# Mutating a minibinder against ribosomal protein bS20

The target is small ribosomal subunit protein bS20 from Cyanobacteriota.

Target sequence: MANNNSAKKRIQIAERNRIQNRTYKSAMRTLMKRCFEACGAYSEKPSEDAKKDIQNSMNDAFSKIDKAVKTGVLHRNTGANQKSRLTSVVKKTIEPVVK

Starting binder: PSKEERRAAREATLREARLDMAAMYAEDEFGNPEAPEEYLEEFGEIPEDEEDEDIRETAEMFRLIEKVYPAMLRNAEEELNQ

In silico complex, binder last:
């Protein structure tokens, strides 16, 4: 049986998932999926309505992150980092051309 | 900047967005990635009948990123050509 980077990463992911708050992780994945789908939809057909959908899904994710920090599920710095990455994705989706 | 330079900068910007999306799922669930691009390639190889639900859902998210990223590139290319 060959050990490779893919097998190691899968084992590492499974072990982290077992010891972490699974309820938060599941809810956060749902919110992130929703936001990334909204970014894809905007990219396929830009419109103000699609932009609002991105903003709404981002706000829902931010709210979940804030609650997780407040209840101790996430460290404050981790929550800030996740918000920063999501903001970067949204900005680059809406304004993809560097000026 | 030339059109070629704007195209390169656009691709770099969107590559960063792709990596930011991957980092949110790939490494530490708290967003501390070590090599997020390796996760995009390797989780794309995980079969859909993977028994571990967490691994399967993670792979599904990386597949979503790989659907969204080309759409972002197409939109940006259309804006450059306008």
């Amino acid at each position: 049986m060959a050990n490779n980077n893919s097998a190691k990463k899968r084992i590492q992911i499974a072990e982290r998932n077992r010891i972490q708050n699974r309820t938060y992780k599941s809810a956060m994945r749902t919110l992130m999926k929703r936001c990334f789908e909204a970014c894809g939809a905007y990219s396929e057909k830009p419109s103000e309505d699609a932009k609002k959908d991105i903003q709404n899904s981002m706000n829902d994710a931010f709210s979940k992150i804030d609650k997780a920090v407040k209840t101790g599920v996430l460290h404050r710095n981790t929550g800030a980092n996740q918000k920063s990455r999501l903001t970067s994705v949204v900005k680059k989706t809406i304004e993809p051309v560097v000026k | 900047p030339s059109k070629e330079e704007r195209r390169a900068a656009r691709e770099a910007t969107l590559r960063e967005a792709r990596l930011d999306m991957a980092a949110m799922y790939a490494e530490d669930e708290f967003g501390n990635p070590e090599a997020p691009e390796e996760y995009l390639e390797e989780f794309g190889e995980i079969p859909e009948d993977e028994e571990d639900e967490d691994i399967r859902e993670t792979a599904e998210m990386f597949r979503l990123i790989e659907k969204v990223y080309p759409a972002m590139l197409r939109n940006a290319e259309e804006e450059l050509n306008q």

All structures and outcomes here are computed, so every change in binding is a prediction rather than a measurement.

## Round 1: R10A

R10A, in the binder's first helix, outperforms the starting design in silico. The arginine only grazes the target's P96, whereas alanine rests against V97 in the same loop. The binder's E79 also picks up V97, while its M72 leaves the target's T93. A small side chain probably lets this loop settle closer to the helix. This variant becomes the working design.

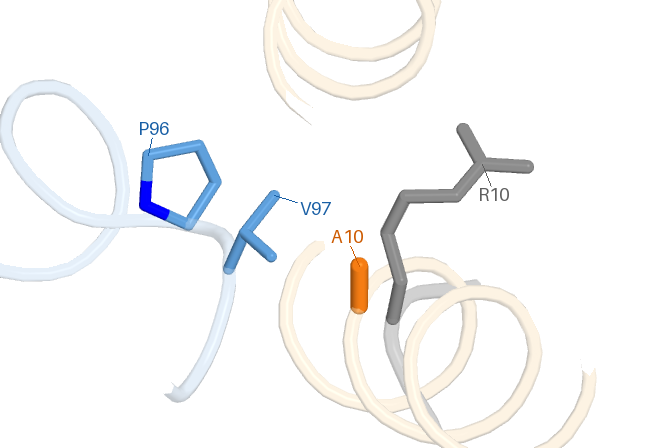
R10A beside the target's P96 and V97, with the old side chain gray, the new one orange and target residues blue. In every panel, a dashed line is a polar contact in that particular model; some don't hold up in repeat predictions, and the text doesn't count them.

## Round 2: T58M

With T58M in helix 3, the design is predicted to bind worse. Threonine hydrogen-bonds to the target's R29, and methionine merely lies against it. The binder's M61 also loses its hold on target residues R29 and M32, so the cost may come from the missing bond or from disturbed packing nearby. Threonine stays.

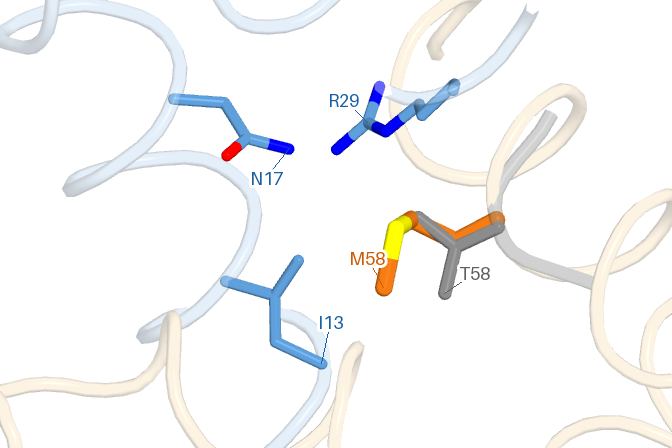
T58M with the target's I13, N17 and R29.

## Round 3: R6K, M21I and D54S

Together, R6K, M21I and D54S underperform the working design in silico by a wide margin. Lysine fails to keep the hydrogen bond from the binder's R6 to the backbone of target V98. Serine gives up the aspartate's salt bridge to the target's R22 and its contact with N17. Isoleucine still reaches the target's F36 and V89, though with a different shape. Any of these could contribute, and none is kept.

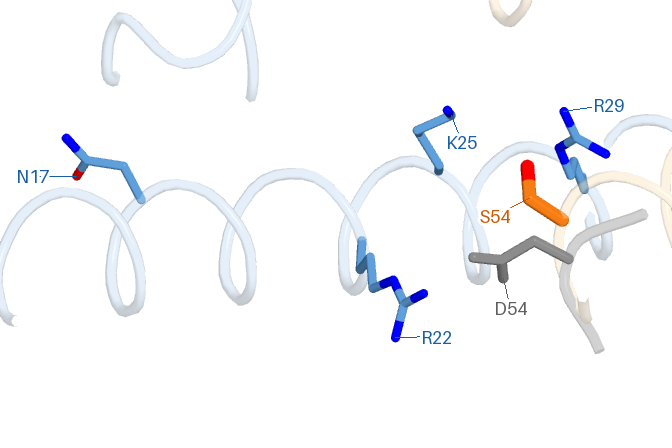
D54S with the target's N17, R22, K25 and R29.

## Round 4: R6L, F43V and D54W

The combination of R6L, F43V and D54W is predicted to bind far worse. The original residues engage the target's V98 backbone, I13, and N17 and R22, respectively. Leucine cannot make arginine's hydrogen bond, nor tryptophan a salt bridge, but the modelled complex is too uncertain to say where the new side chains go. The working design is unchanged.

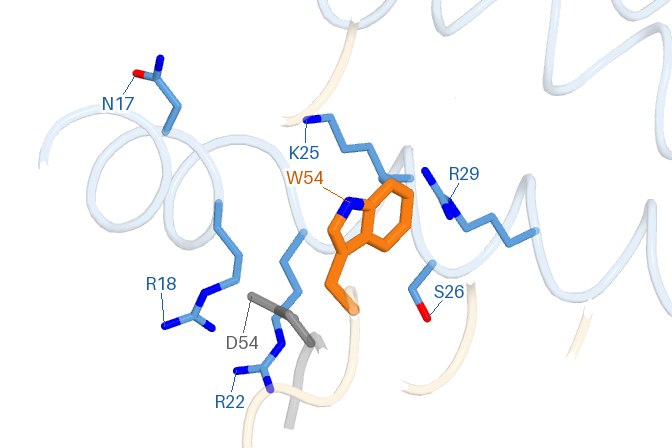
D54W among target residues including N17, R22 and R29.

## Round 5: F30Y

F30Y, at the end of helix 1, leaves predicted binding about where it was. Phenylalanine only brushes the target's N77, T78 and N81, and tyrosine is similarly loose beside N81. The added hydroxyl apparently finds nothing useful to do, and phenylalanine remains.

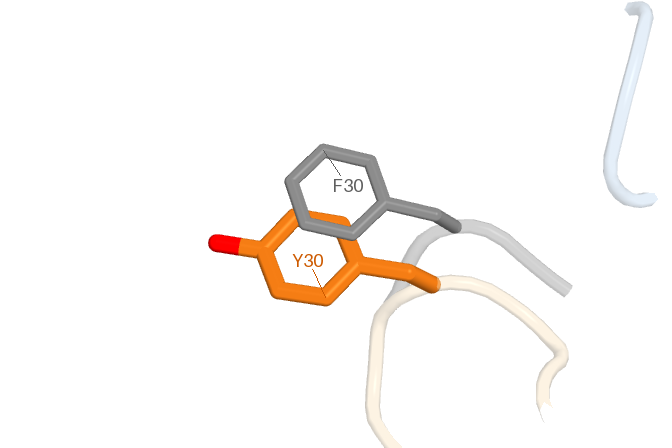
F30Y, with no target residue near enough to be drawn.

## Round 6: L64W

L64W in helix 3 is predicted to destabilize the complex. Leucine fits against the target's K33, F36 and E37; tryptophan keeps K33 and E37 but loses F36. A turn further along, the binder's V68 comes away from target C39. The indole is probably too bulky for the helices to meet as before, and the mutation is dropped.

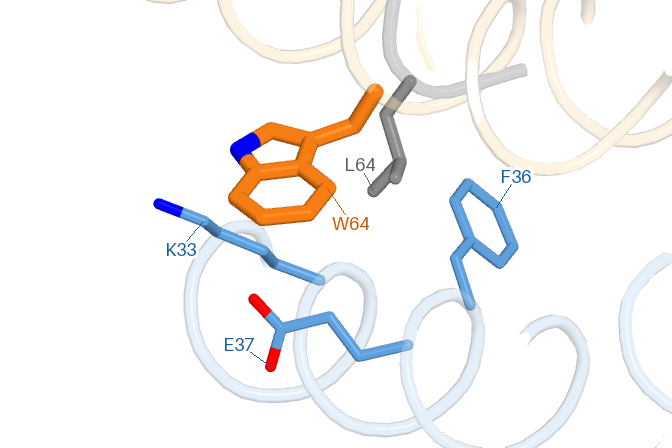
L64W against the target's K33, F36 and E37.

## Round 7: E29M, E42L and E78R

Introducing E29M, E42L and E78R gives a design that is superior by the score. At binder position 29, a glancing contact with target T78 gives way to a backbone hydrogen bond to K25. In helix 2, L42 loses the glutamate's hydrogen bond to the target's S6 but still leans on K9. In helix 3, R78 hydrogen-bonds to the backbone of the target's S43 and E44, where glutamate had no lasting partner.

The new bonds may help, but the gain cannot be assigned to any one mutation. All three enter the working design.

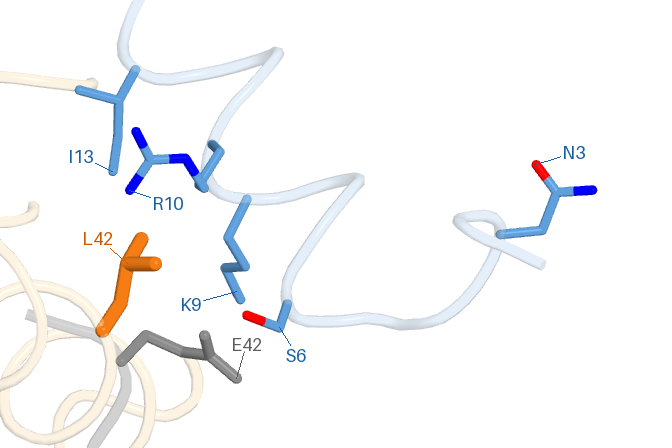
E42L with the target's N3, S6, K9, R10 and I13.

## Round 8: M21V

M21V, in the middle of helix 1, underperforms in silico. Both side chains touch the target's F36 and V89, and the binder even gains contacts through F30 and L42, so the contacts alone do not explain the loss. Short, branched valine may fill this hydrophobic space less well than flexible methionine, which is retained.

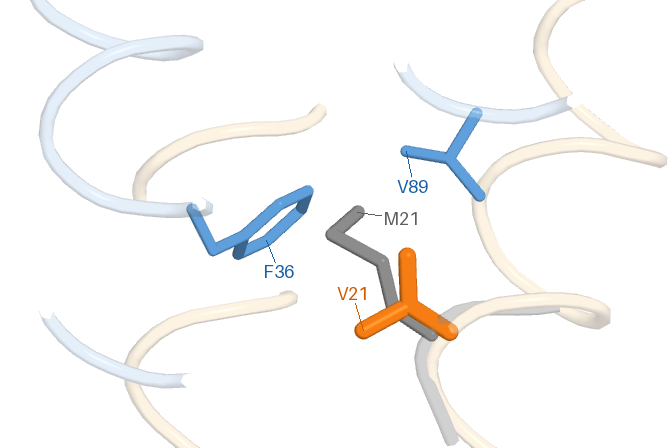
M21V beside the target's F36 and V89.

## Round 9: M24L

The helix 1 mutation M24L is about level with the working design by the score. Leucine keeps the packing against the target's M32, Q82, R85 and L86 and adds F36, but the backbone hydrogen bond to Q82 disappears, as does the one from binder M29 to target K25. Gains and losses seem to cancel, and M24 stays.

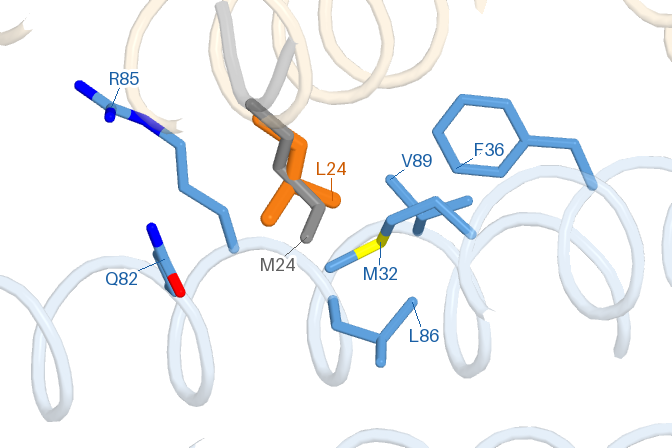
M24L among the target's M32, F36, Q82, R85, L86 and V89.

## Round 10: Y25F, F30D and R74D

Y25F, F30D and R74D together make little difference to predicted binding. F25 covers the target's M32 and F36 as tyrosine does, suggesting that the hydroxyl is dispensable. Neither aspartate finds a partner, so the packing against target I13 and the salt bridge to target E44 are lost. Those contacts may be worth little, or their loss may be offset. The set is not adopted.

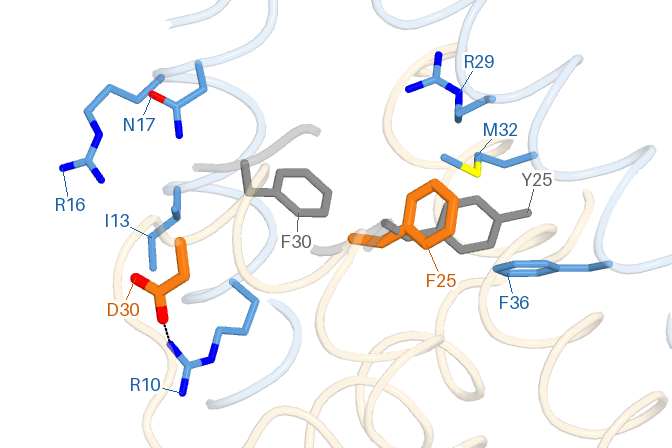
Y25F and F30D with target residues including I13, M32 and F36.

## Round 11: R78H

R78H performs about the same as the working design in silico. The shorter histidine loses arginine's hydrogen bonds to the backbone of the target's S43 and E44 and makes nothing in their place. These bonds therefore seem to add little, which cautions against crediting them for round 7. Arginine is kept.

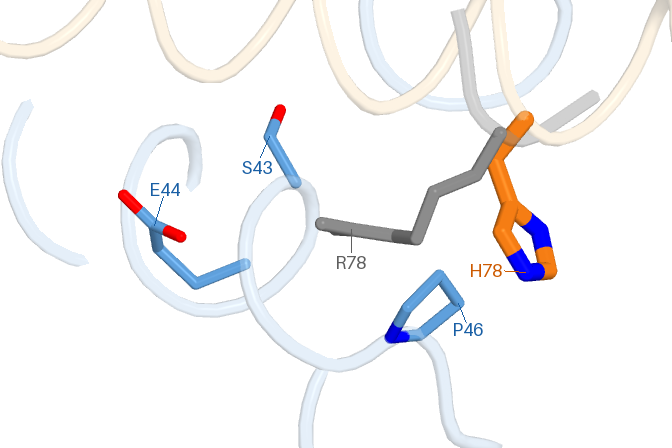
R78H near the target's S43, E44 and P46.

## Round 12: A17W

A17W in helix 1 is predicted to destabilize the complex severely. Alanine sits against the target's K92, and tryptophan reaches V89 as well, but its neighbours suffer. The binder's L14 leaves target P96, its D20 loses a hydrogen bond to S88, and its A23 parts from R85. The large ring probably wedges the helix away from the target. Alanine stays.

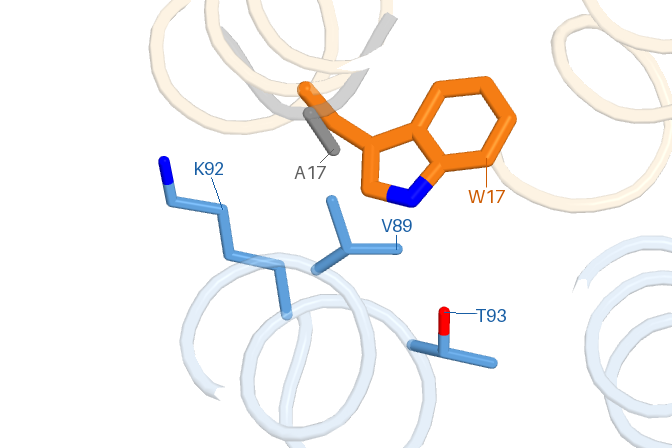
A17W with the target's V89, K92 and T93.

## Round 13: D28R, V68I and E79A

Predicted binding is essentially unchanged by D28R, V68I and E79A. R28 adds the target's M28 to an existing contact with M32, and I68 trades the target's C39 for F36 while staying on G40. A79 gives up most of the glutamate's packing against the target's P96 and V97. This looks like an even exchange, and none of it is carried forward.

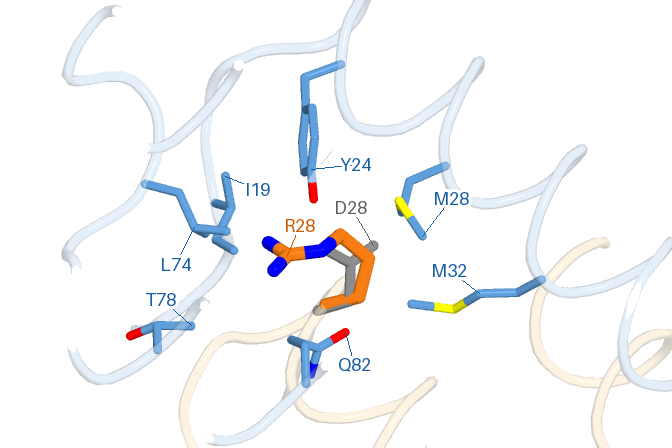
D28R among target residues including Y24, M28, M32 and Q82.

## Round 14: A17K, D28G and I55V

A variant carrying A17K, D28G and I55V is far inferior by the score. Lysine extends beyond the target's K92 to V89 and T93, hydrogen-bonding to the latter, yet the binder's L14 again leaves target P96 and its R6 loses the bond to V98. Glycine gives up the contact with target M32, while binder position 55 is marginal before and after. Crowding at position 17 would agree with round 12, though glycine could also weaken helix 1. All three are discarded.

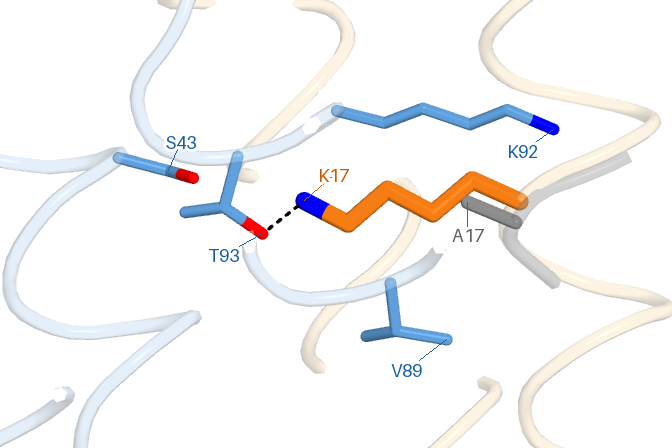
A17K with the target's S43, V89, K92 and T93.

## Round 15: Y25V

With Y25V in helix 1, the design is predicted to bind better. Valine meets the target's M32 and F36, just as tyrosine does. Elsewhere, the binder's F30 gains the target's A14 and E15 and its F43 gains I11, while its E27 loses a salt bridge to R85. Since phenylalanine brought no evident gain in round 10, albeit in combination, removing the ring may be what lets the binder seat better. V25 joins the working design.

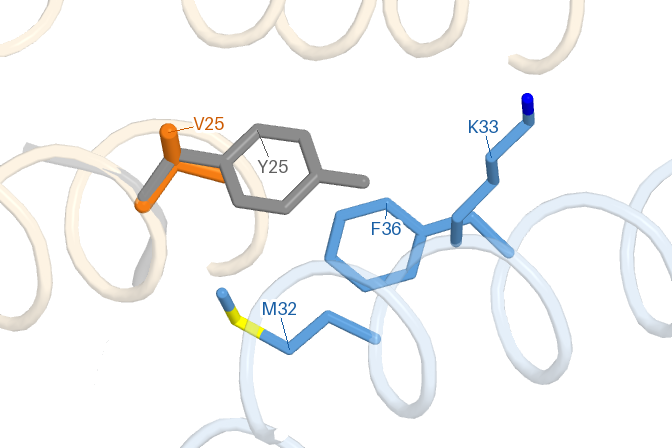
Y25V beside the target's M32, K33 and F36.

## Round 16: E16W

E16W, also in helix 1, is roughly neutral in silico. The salt bridge to the target's K92 gives way to a passing touch, and binder V25 slips off target M32. The bridge may be expendable because the binder's D20 also pairs with K92 in the working design. Glutamate is retained.

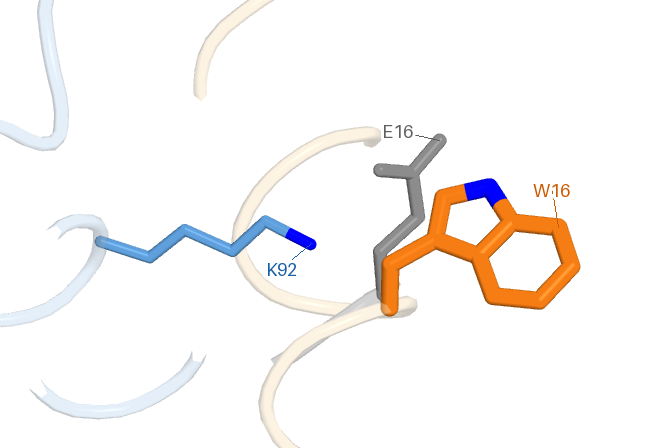
E16W next to the target's K92.

## Round 17: E16Y, T58W and A71Q

Combining E16Y, T58W and A71Q produces a near tie by the score. Tyrosine also forfeits the bridge to target K92. T58 by now hardly reaches the target's R29, and tryptophan instead lies against A14, E15 and R18. Q71 adds the target's G40 to the contact with E44. The extra packing may be offset by the binder's D54 approaching the like-charged target E15 and its M24 losing F36. The working design stands.

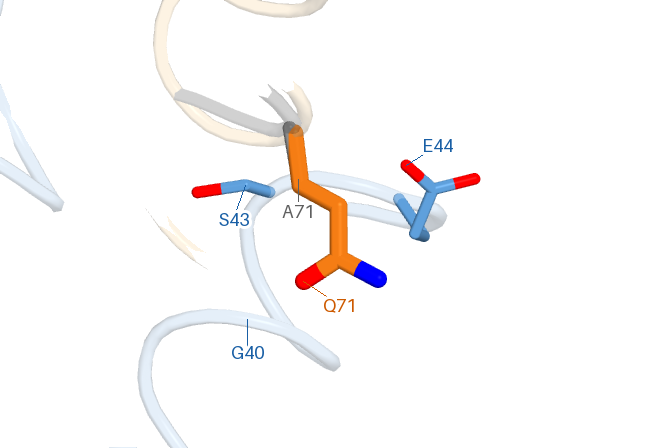
A71Q with the target's G40, S43 and E44.

## Round 18: R6D, I65E and R78H

With R6D, I65E and R78H, the design is predicted to bind far worse. D6 loses the bond to the target's V98 backbone, and E65 puts a carboxylate against the target's F36, where isoleucine offered a hydrophobic surface. H78 again lets go of target residues S43 and E44. Because R78H alone was neutral, the other two are the likelier causes, though they cannot be separated. None is kept.

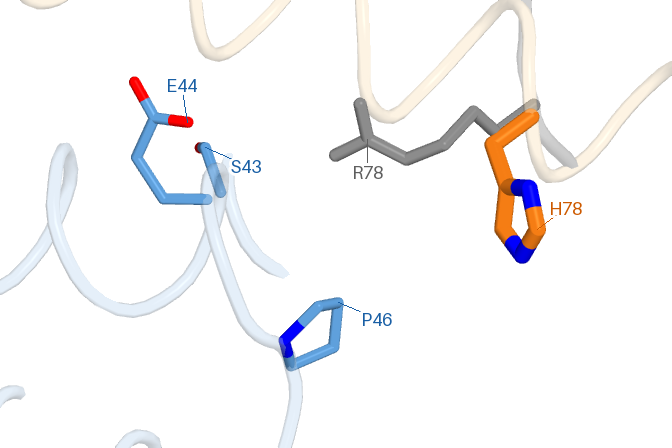
R78H alongside the target's S43, E44 and P46.

## The best design

The best design is the one from round 15, carrying R10A, Y25V, E29M, E42L and E78R. It is predicted to bind far better than the start, and its interface is modelled with confidence.

Final sequence: PSKEERRAAAEATLREARLDMAAMVAEDMFGNPEAPEEYLELFGEIPEDEEDEDIRETAEMFRLIEKVYPAMLRNAERELNQ

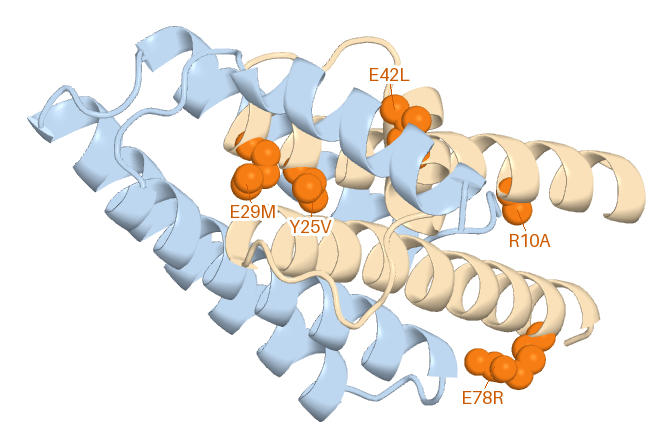
The whole final complex, with the target pale blue, the binder pale orange and side chains that differ from the start as orange spheres.

## What bS20 wants from a binder

The predictions favor a hydrophobic face on helices 1 and 3 that covers the target's M32, F36, L86 and V89. Binder residues M21, M24, V25, M61, L64 and I65 supply it, and fit seems to count for more than size. Methionine does better than valine at 21, valine better than tyrosine at 25, and leucine better than tryptophan at 64, while 24 accepts methionine or leucine.

Where helix 1 passes the target's K92 and the loop beyond it, the predictions favor alanine at binder positions 10 and 17. Arginine at 6, bonded to the target backbone, and aspartate at 54, facing target arginines, look worth keeping, although that evidence comes only from combined mutations. Binder positions 16, 30 and 78 are more forgiving.

The changes to avoid in the binder are bulk at 17 or 64, a short branched residue at 21, methionine at 58 and probably a charge at 65. Extra contacts at one position bring no reliable gain in predicted binding when neighbouring residues lose theirs.